The target is a bacterial protein containing a DUF5619 domain. Its binding site comprises the N-terminal β-strand and the helical surface beside it, and the binder is an 86-residue minibinder.

Target sequence: MQTLHLDAAELGLDFDTSLKLANHIAEHLLGSAMLLSFYDRDRNLESPAGVSECHQGCATPGWVDYAANRGGTLMVNFGQGRFVFCYMPLD

Starting binder: DDFPELRIKVKRINGRPAIEIELIIKGKIFRFYPKKITFKNTIEKLFGILDLWQKLRRDAKGASDSEKEKLIEKFRKENEKVILRN

A model of the two together, with the target as the first chain:
């Protein structure tokens, strides 16, 4: 899964604005894209909640493994893990 | 799988807007600074950087380390290109 890191703390982006920007980025890079998973560190909120995709060596979060196992190709990471969004191409 | 991780930092340096681009390839960091960044063009420049990164990824697929270095230099040159006034 390819990762794009955005460190834009000086822009003051909240989760909703970051999601909108990440969606536009994903559409730009992948064309038609589906959001598979996300994490919001401020609220300690993950989607899908409580997933375990660990088969061996469980060093990665379940919501990351969920996306990777389902065709995720792009991760957009804001503020070094503050808001993270994982996408797959629909085509 | 192993082609570059892209980091983009939107920040202010001495009160001026700046964009710092980092390509990370197997532990090596290549750092660039696009020129002529303004508050008005920051988003436009972001998508331009993404276009160039997408092209770099496609061109580097299956490329040798030597060819990858040439492609990275091309990426740097295009991102640091000075845009003449309108």
């Amino acid at each position: 899964m390819q990762t794009l890191h955005l460190d834009a703390a000086e822009l003051g982006l909240d989760f909703d604005t970051s999601l909108k920007l990440a969606n536009h980025i994903a559409e730009h890079l992948l064309g038609s894209a589906m959001l598979l998973s996300f994490y919001d560190r401020d609220r300690n909120l993950e989607s899908p909640a409580g997933v375990s995709e660990c088969h061996q060596g469980c060093a990665t979060p379940g919501w990351v493994d969920y996306a990777a196992n389902r065709g995720g190709t792009l991760m957009v990471n804001f503020g070094q893990g503050r808001f993270v969004f994982c996408y797959m191409p629909l085509d | 799988d192993d082609f570059p991780e892209l980091r983009i930092k939107v920040k202010r340096i001495n009160g001026r807007p700046a964009i710092e681009i980092e390509l990370i390839i197997k532990g090596k960091i290549f750092r660039f600074y696009p020129k002529k960044i303004t508050f008005k063009n920051t988003i436009e420049k972001l998508f331009g950087i993404l276009d160039l990164w997408q092209k770099l990824r496609r061109d580097a697929k299956g490329a040798s380390d030597s060819e990858k270095e040439k492609l990275i230099e091309k990426f740097r040159k295009e991102n640091e290109k000075v845009i003449l006034r309108n």

All structures and binding outcomes described here are computed, and none has been measured.

Initially, binder L6, I8 and V10 in the first strand form backbone hydrogen bonds with target H5 and D7. The binder's first helix lays F47, L50 and W53 across target L4, H24, I25, H28 and L29. Each variant is made from, and compared with, the parent sequence, meaning the best design so far. Target residues are always labelled as such; all others belong to the binder.

## Variant 1

D1→V scores level with the parent sequence and is not kept. Neither aspartate nor valine at this terminal loop position makes lasting contact with the target.

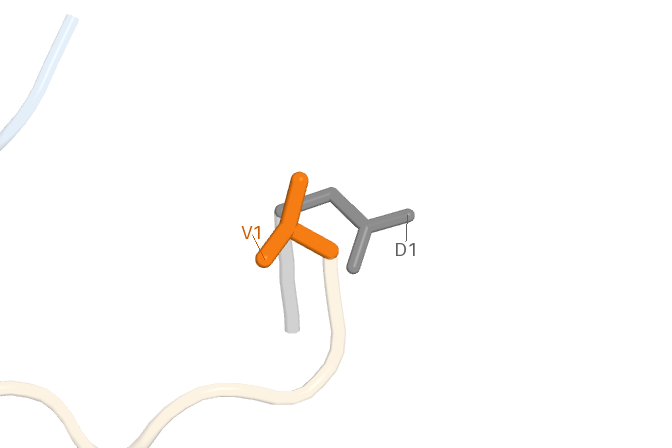
D1→V, with the old binder overlaid on the new pose, the old side chain gray and the new one orange; target residues, blue in close-ups, are too distant to appear here. The close-ups each come from a single predicted structure, whose polar contacts are dashed; only those that persist from model to model count as bonds in the text.

## Variant 2

I8→V + K9→I is predicted to bind better, and both mutations are carried forward. Valine keeps the strand's backbone bonds to target H5 and D7 and its contact with target L6, but no longer reaches target L4. Isoleucine rests against target D7, as lysine did. Its β-branched side chain may steady the strand, although this pair alone cannot assign the credit.

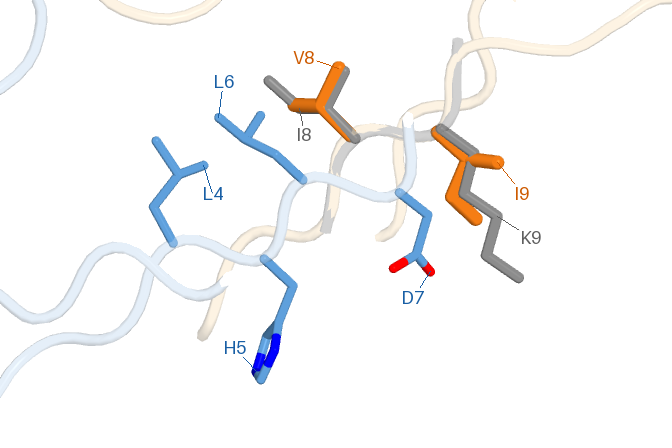
I8→V + K9→I beside target L4, H5, L6 and D7.

## Variant 3

K74→E scores far above the parent sequence and replaces it. Neither residue at this second-helix position engages the target. Elsewhere, P4 and L6 gain backbone hydrogen bonds to target T3, W53 gains contact with it, and Q54 loses its bond to the backbone of target L29. Longer strand pairing could explain the gain, but how the mutation would produce it is unclear.

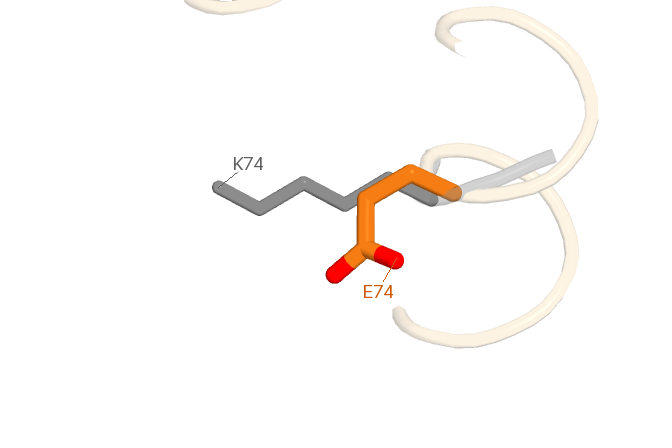
K74→E, with no target residue near enough to draw.

## Variant 4

R7→N + I9→N is expected to hurt binding severely. N7 still lies against target H5 but lacks arginine's salt bridge to target D7, while N9 leaves target D7 and only grazes target H5. The lost charge pair and asparagine's low strand propensity may both contribute.

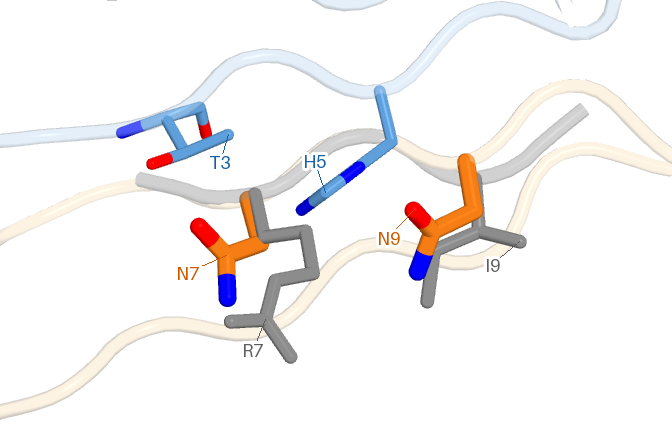
R7→N + I9→N near target T3 and H5, with the old binder overlaid on the new pose.

## Variant 5

With R7→I, the design scores far below the parent sequence. Contact with target H5 survives at this position, but the salt bridge to target D7 disappears, and E5 stops packing against target H5. Because isoleucine suits strands, the result points to a need for arginine's charge or reach.

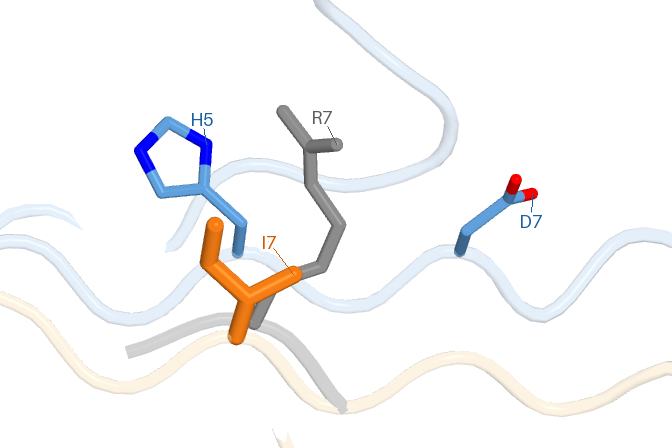
R7→I with target H5 and D7.

## Variant 6

V8→S is predicted to bind much worse. Valine pairs with target H5 and D7 through its backbone and meets target L6 with its side chain; the serine variant cannot be placed reliably on the target. A small polar residue probably removes both nonpolar cover and strand stability at the centre of the pairing.

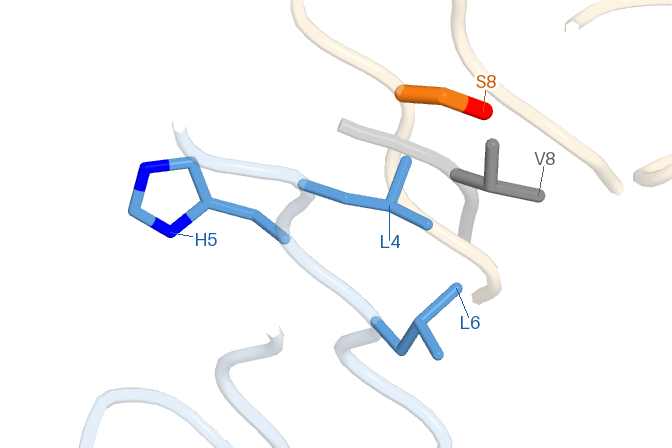
V8→S alongside target L4, H5 and L6.

## Variant 7

L50→N scores far below the parent sequence. From the first helix, leucine touches target L4, I25 and L29, spanning the target's strand and helix. With asparagine, the binding arrangement is uncertain, plausibly because burying an amide among these aliphatic side chains is costly.

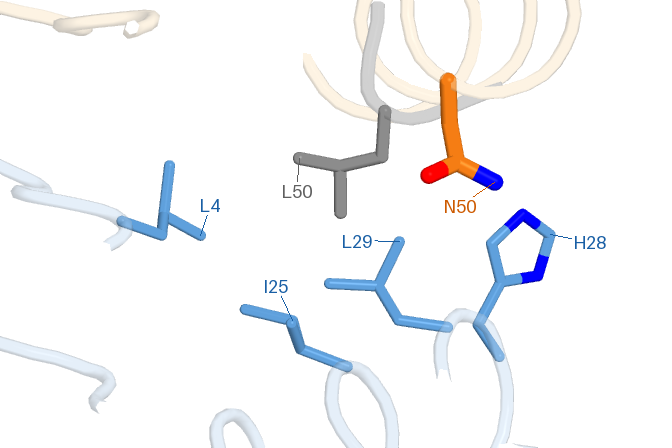
L50→N, overlaid on the earlier design's pose, with target L4, I25, H28 and L29.

## Variant 8

R76→K is expected to hurt greatly. This second-helix position has no persistent target contact with either residue, yet three links vanish: P4 to target T3, R7 to target D7 and Q54 to target Q2. Charge is conserved, so an indirect effect on the binder's fold is possible, but the contacts do not establish a cause.

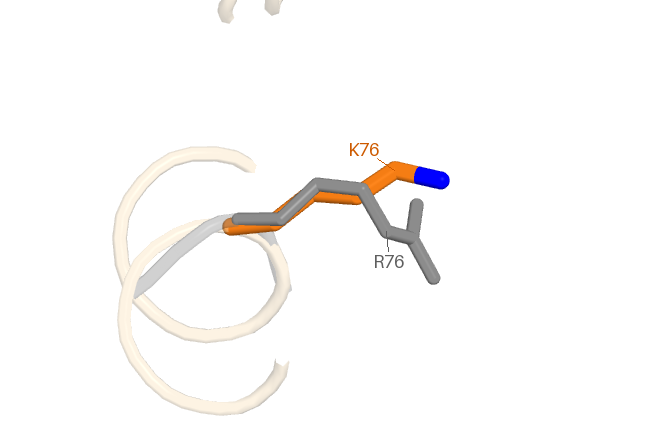
R76→K, with no target residue within drawing range.

## Variant 9

I9→K is predicted to bind far worse. Both side chains lie against target D7, but with lysine the R7 salt bridge to that residue is lost, along with W53's contact with target T3 and Q54's bond to target Q2. A second positive charge may displace R7, so placing a base near an acid need not help.

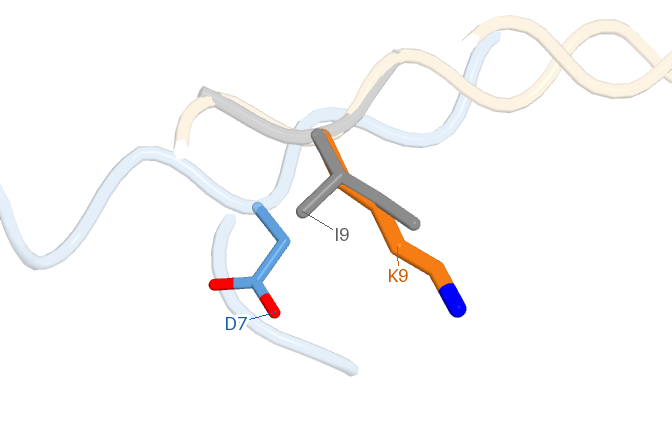
I9→K next to target D7.

## Variant 10

I9→T + R57→Y scores below the parent sequence. Threonine preserves β-branching and the contact with target D7. In the first helix, tyrosine gives up arginine's hydrogen bond and packing with target Q2. That loss is a plausible cause, but neither mutation is tested alone.

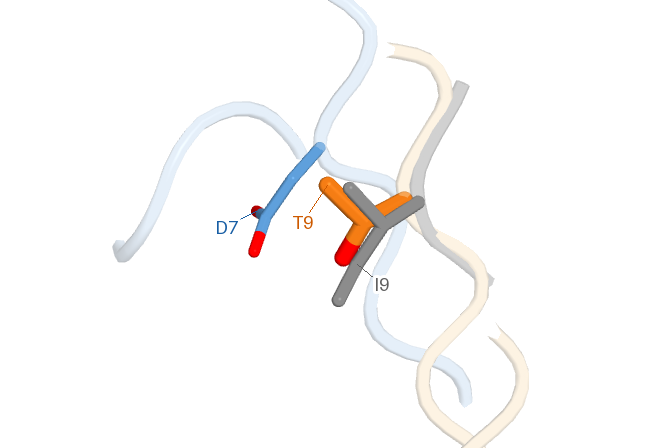
The I9→T mutation with target D7.

## Variant 11

N79→A leaves predicted binding essentially unchanged and is not adopted. Neither side chain holds a target contact from this position in the second helix. The backbone bond from P4 to target T3 drops out, suggesting that this bond alone is not decisive.

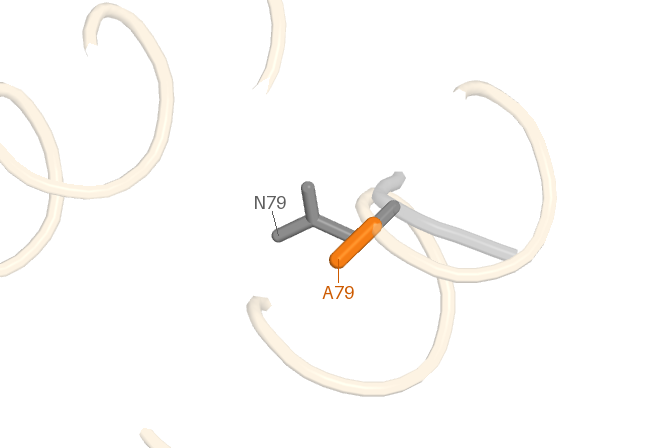
N79→A, with no target residue close enough to show.

## Variant 12

V8→I + I9→K scores far below the parent sequence. Isoleucine regains contact with target L4 and lysine stays against target D7, but the R7 salt bridge and the backbone bonds from P4 and L6 to target T3 are lost. The outcome resembles that of I9→K alone.

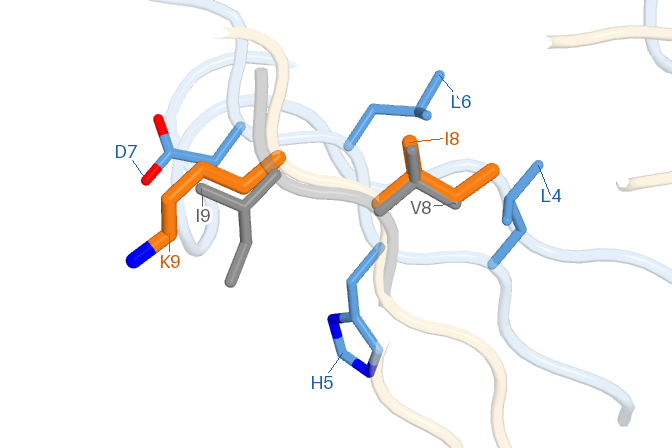
V8→I + I9→K facing target L4, H5, L6 and D7.

## Variant 13

E5→T is expected to hurt. Glutamate in the first strand lies against target H5 and hydrogen-bonds to it, whereas threonine touches target T3 instead; P4 also loses its backbone bond to target T3. The shorter side chain probably cannot reach the histidine.

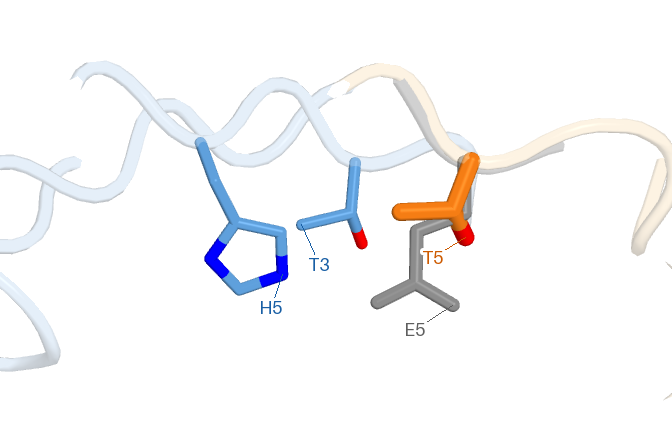
E5→T with target T3 and H5.

## Variant 14

V8→I scores about the same as the parent sequence, so valine stays. Isoleucine maintains the backbone pairing and the contact with target L6 while adding target L4. Either branched hydrophobic residue appears adequate, which implies that K9→I supplies the gain in variant 2.

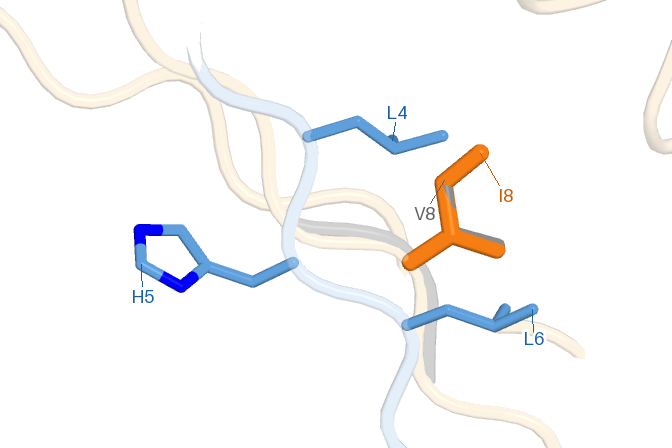
V8→I beside target L4, H5 and L6.

## Variant 15

R7→G + F47→A is predicted to bind much worse. Glycine loses the salt bridge to target D7 and scarcely meets target H5. Phenylalanine covers target L21, H24, I25 and H28, of which alanine retains only the last. Both the strand and helix contacts are thinned, and their separate costs cannot be read from this pair.

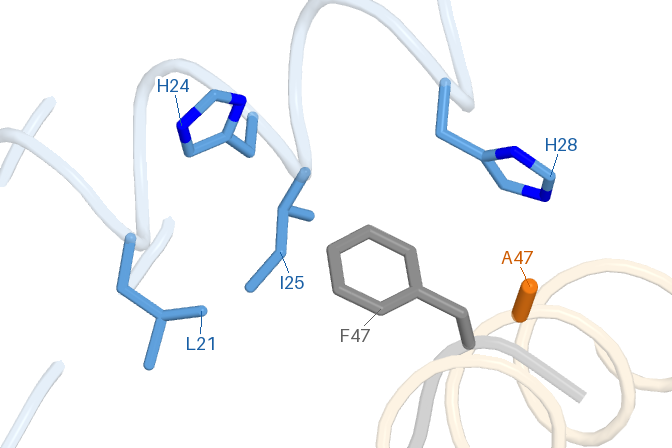
The F47→A mutation with target L21, H24, I25 and H28.

## Variant 16

P4→D is expected to help and joins the parent sequence. In the loop before the first strand, aspartate makes a backbone bond to target T3, as proline did. Elsewhere, F39 gains contact with target E10 and Q54 bonds to the backbone of target L29, while D51 loses packing against target H28. Removing proline's constraint may let the binder settle differently, though the local contact does not explain the gain.

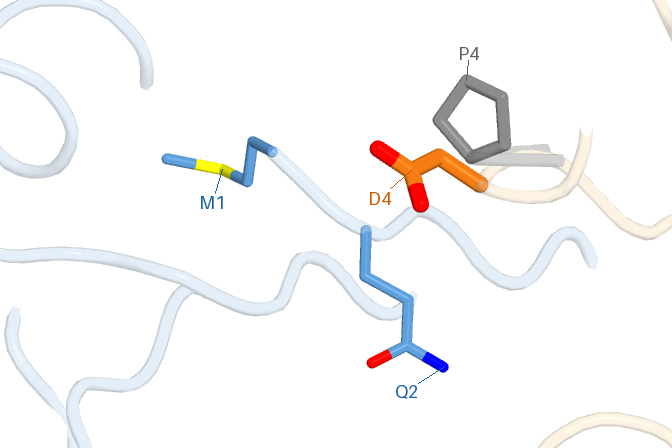
P4→D near target M1 and Q2.

## Variant 17

F47→S scores below the parent sequence and is discarded. The aromatic ring spans target L21, H24, I25 and H28, whereas serine only brushes target H28, probably leaving this helical patch exposed. The R12 salt bridge and F39 contact with target E10 also disappear.

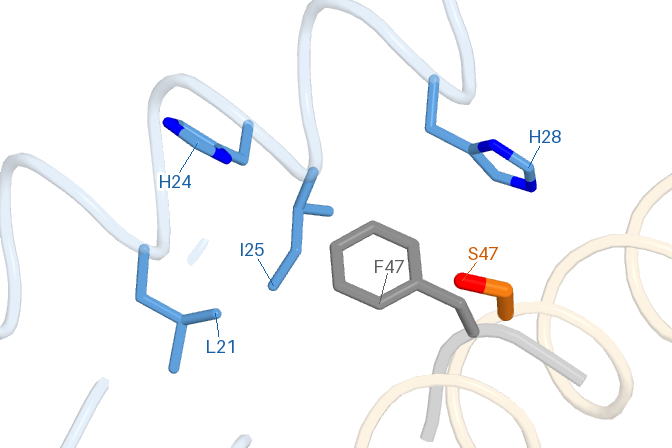
F47→S opposite target L21, H24, I25 and H28.

## The resulting design

The best design is variant 16, which carries P4→D + I8→V + K9→I + K74→E. It scores far above the starting binder, and its interface is predicted with confidence.

Final binder: DDFDELRVIVKRINGRPAIEIELIIKGKIFRFYPKKITFKNTIEKLFGILDLWQKLRRDAKGASDSEKEKLIEEFRKENEKVILRN

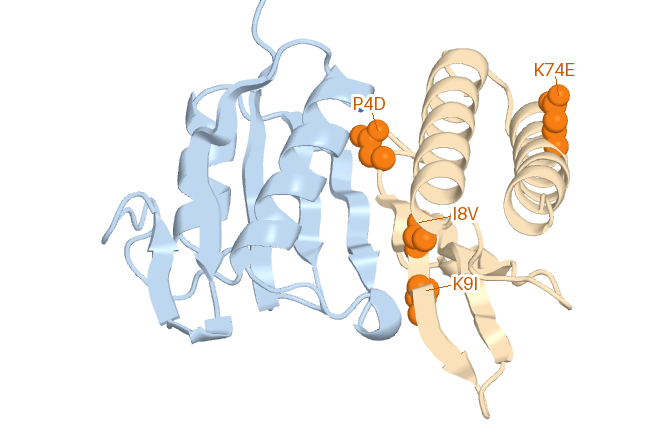
The final complex, with the target pale blue, the binder pale orange and side chains that differ from the start as orange spheres.

The predictions favor a binder whose residues 4 to 10 pair through the backbone with target T3, H5 and D7. Along that stretch they prefer aspartate over proline at position 4, glutamate at 5 for target H5, arginine at 7 for target D7, valine or isoleucine at 8 against target L6, and isoleucine at 9. In the first helix they favor large nonpolar side chains, with phenylalanine at 47 over the target's helix and leucine at 50 against target L4 and I25. Arginine at 57, bonded to target Q2, may also be worth retaining.

Away from the interface, glutamate at 74 and arginine at 76 are each strongly preferred to lysine, for reasons the contacts leave open. The changes to avoid, as modelled, are removing arginine from position 7, placing lysine at 9, and putting small polar residues at 8, 47 or 50.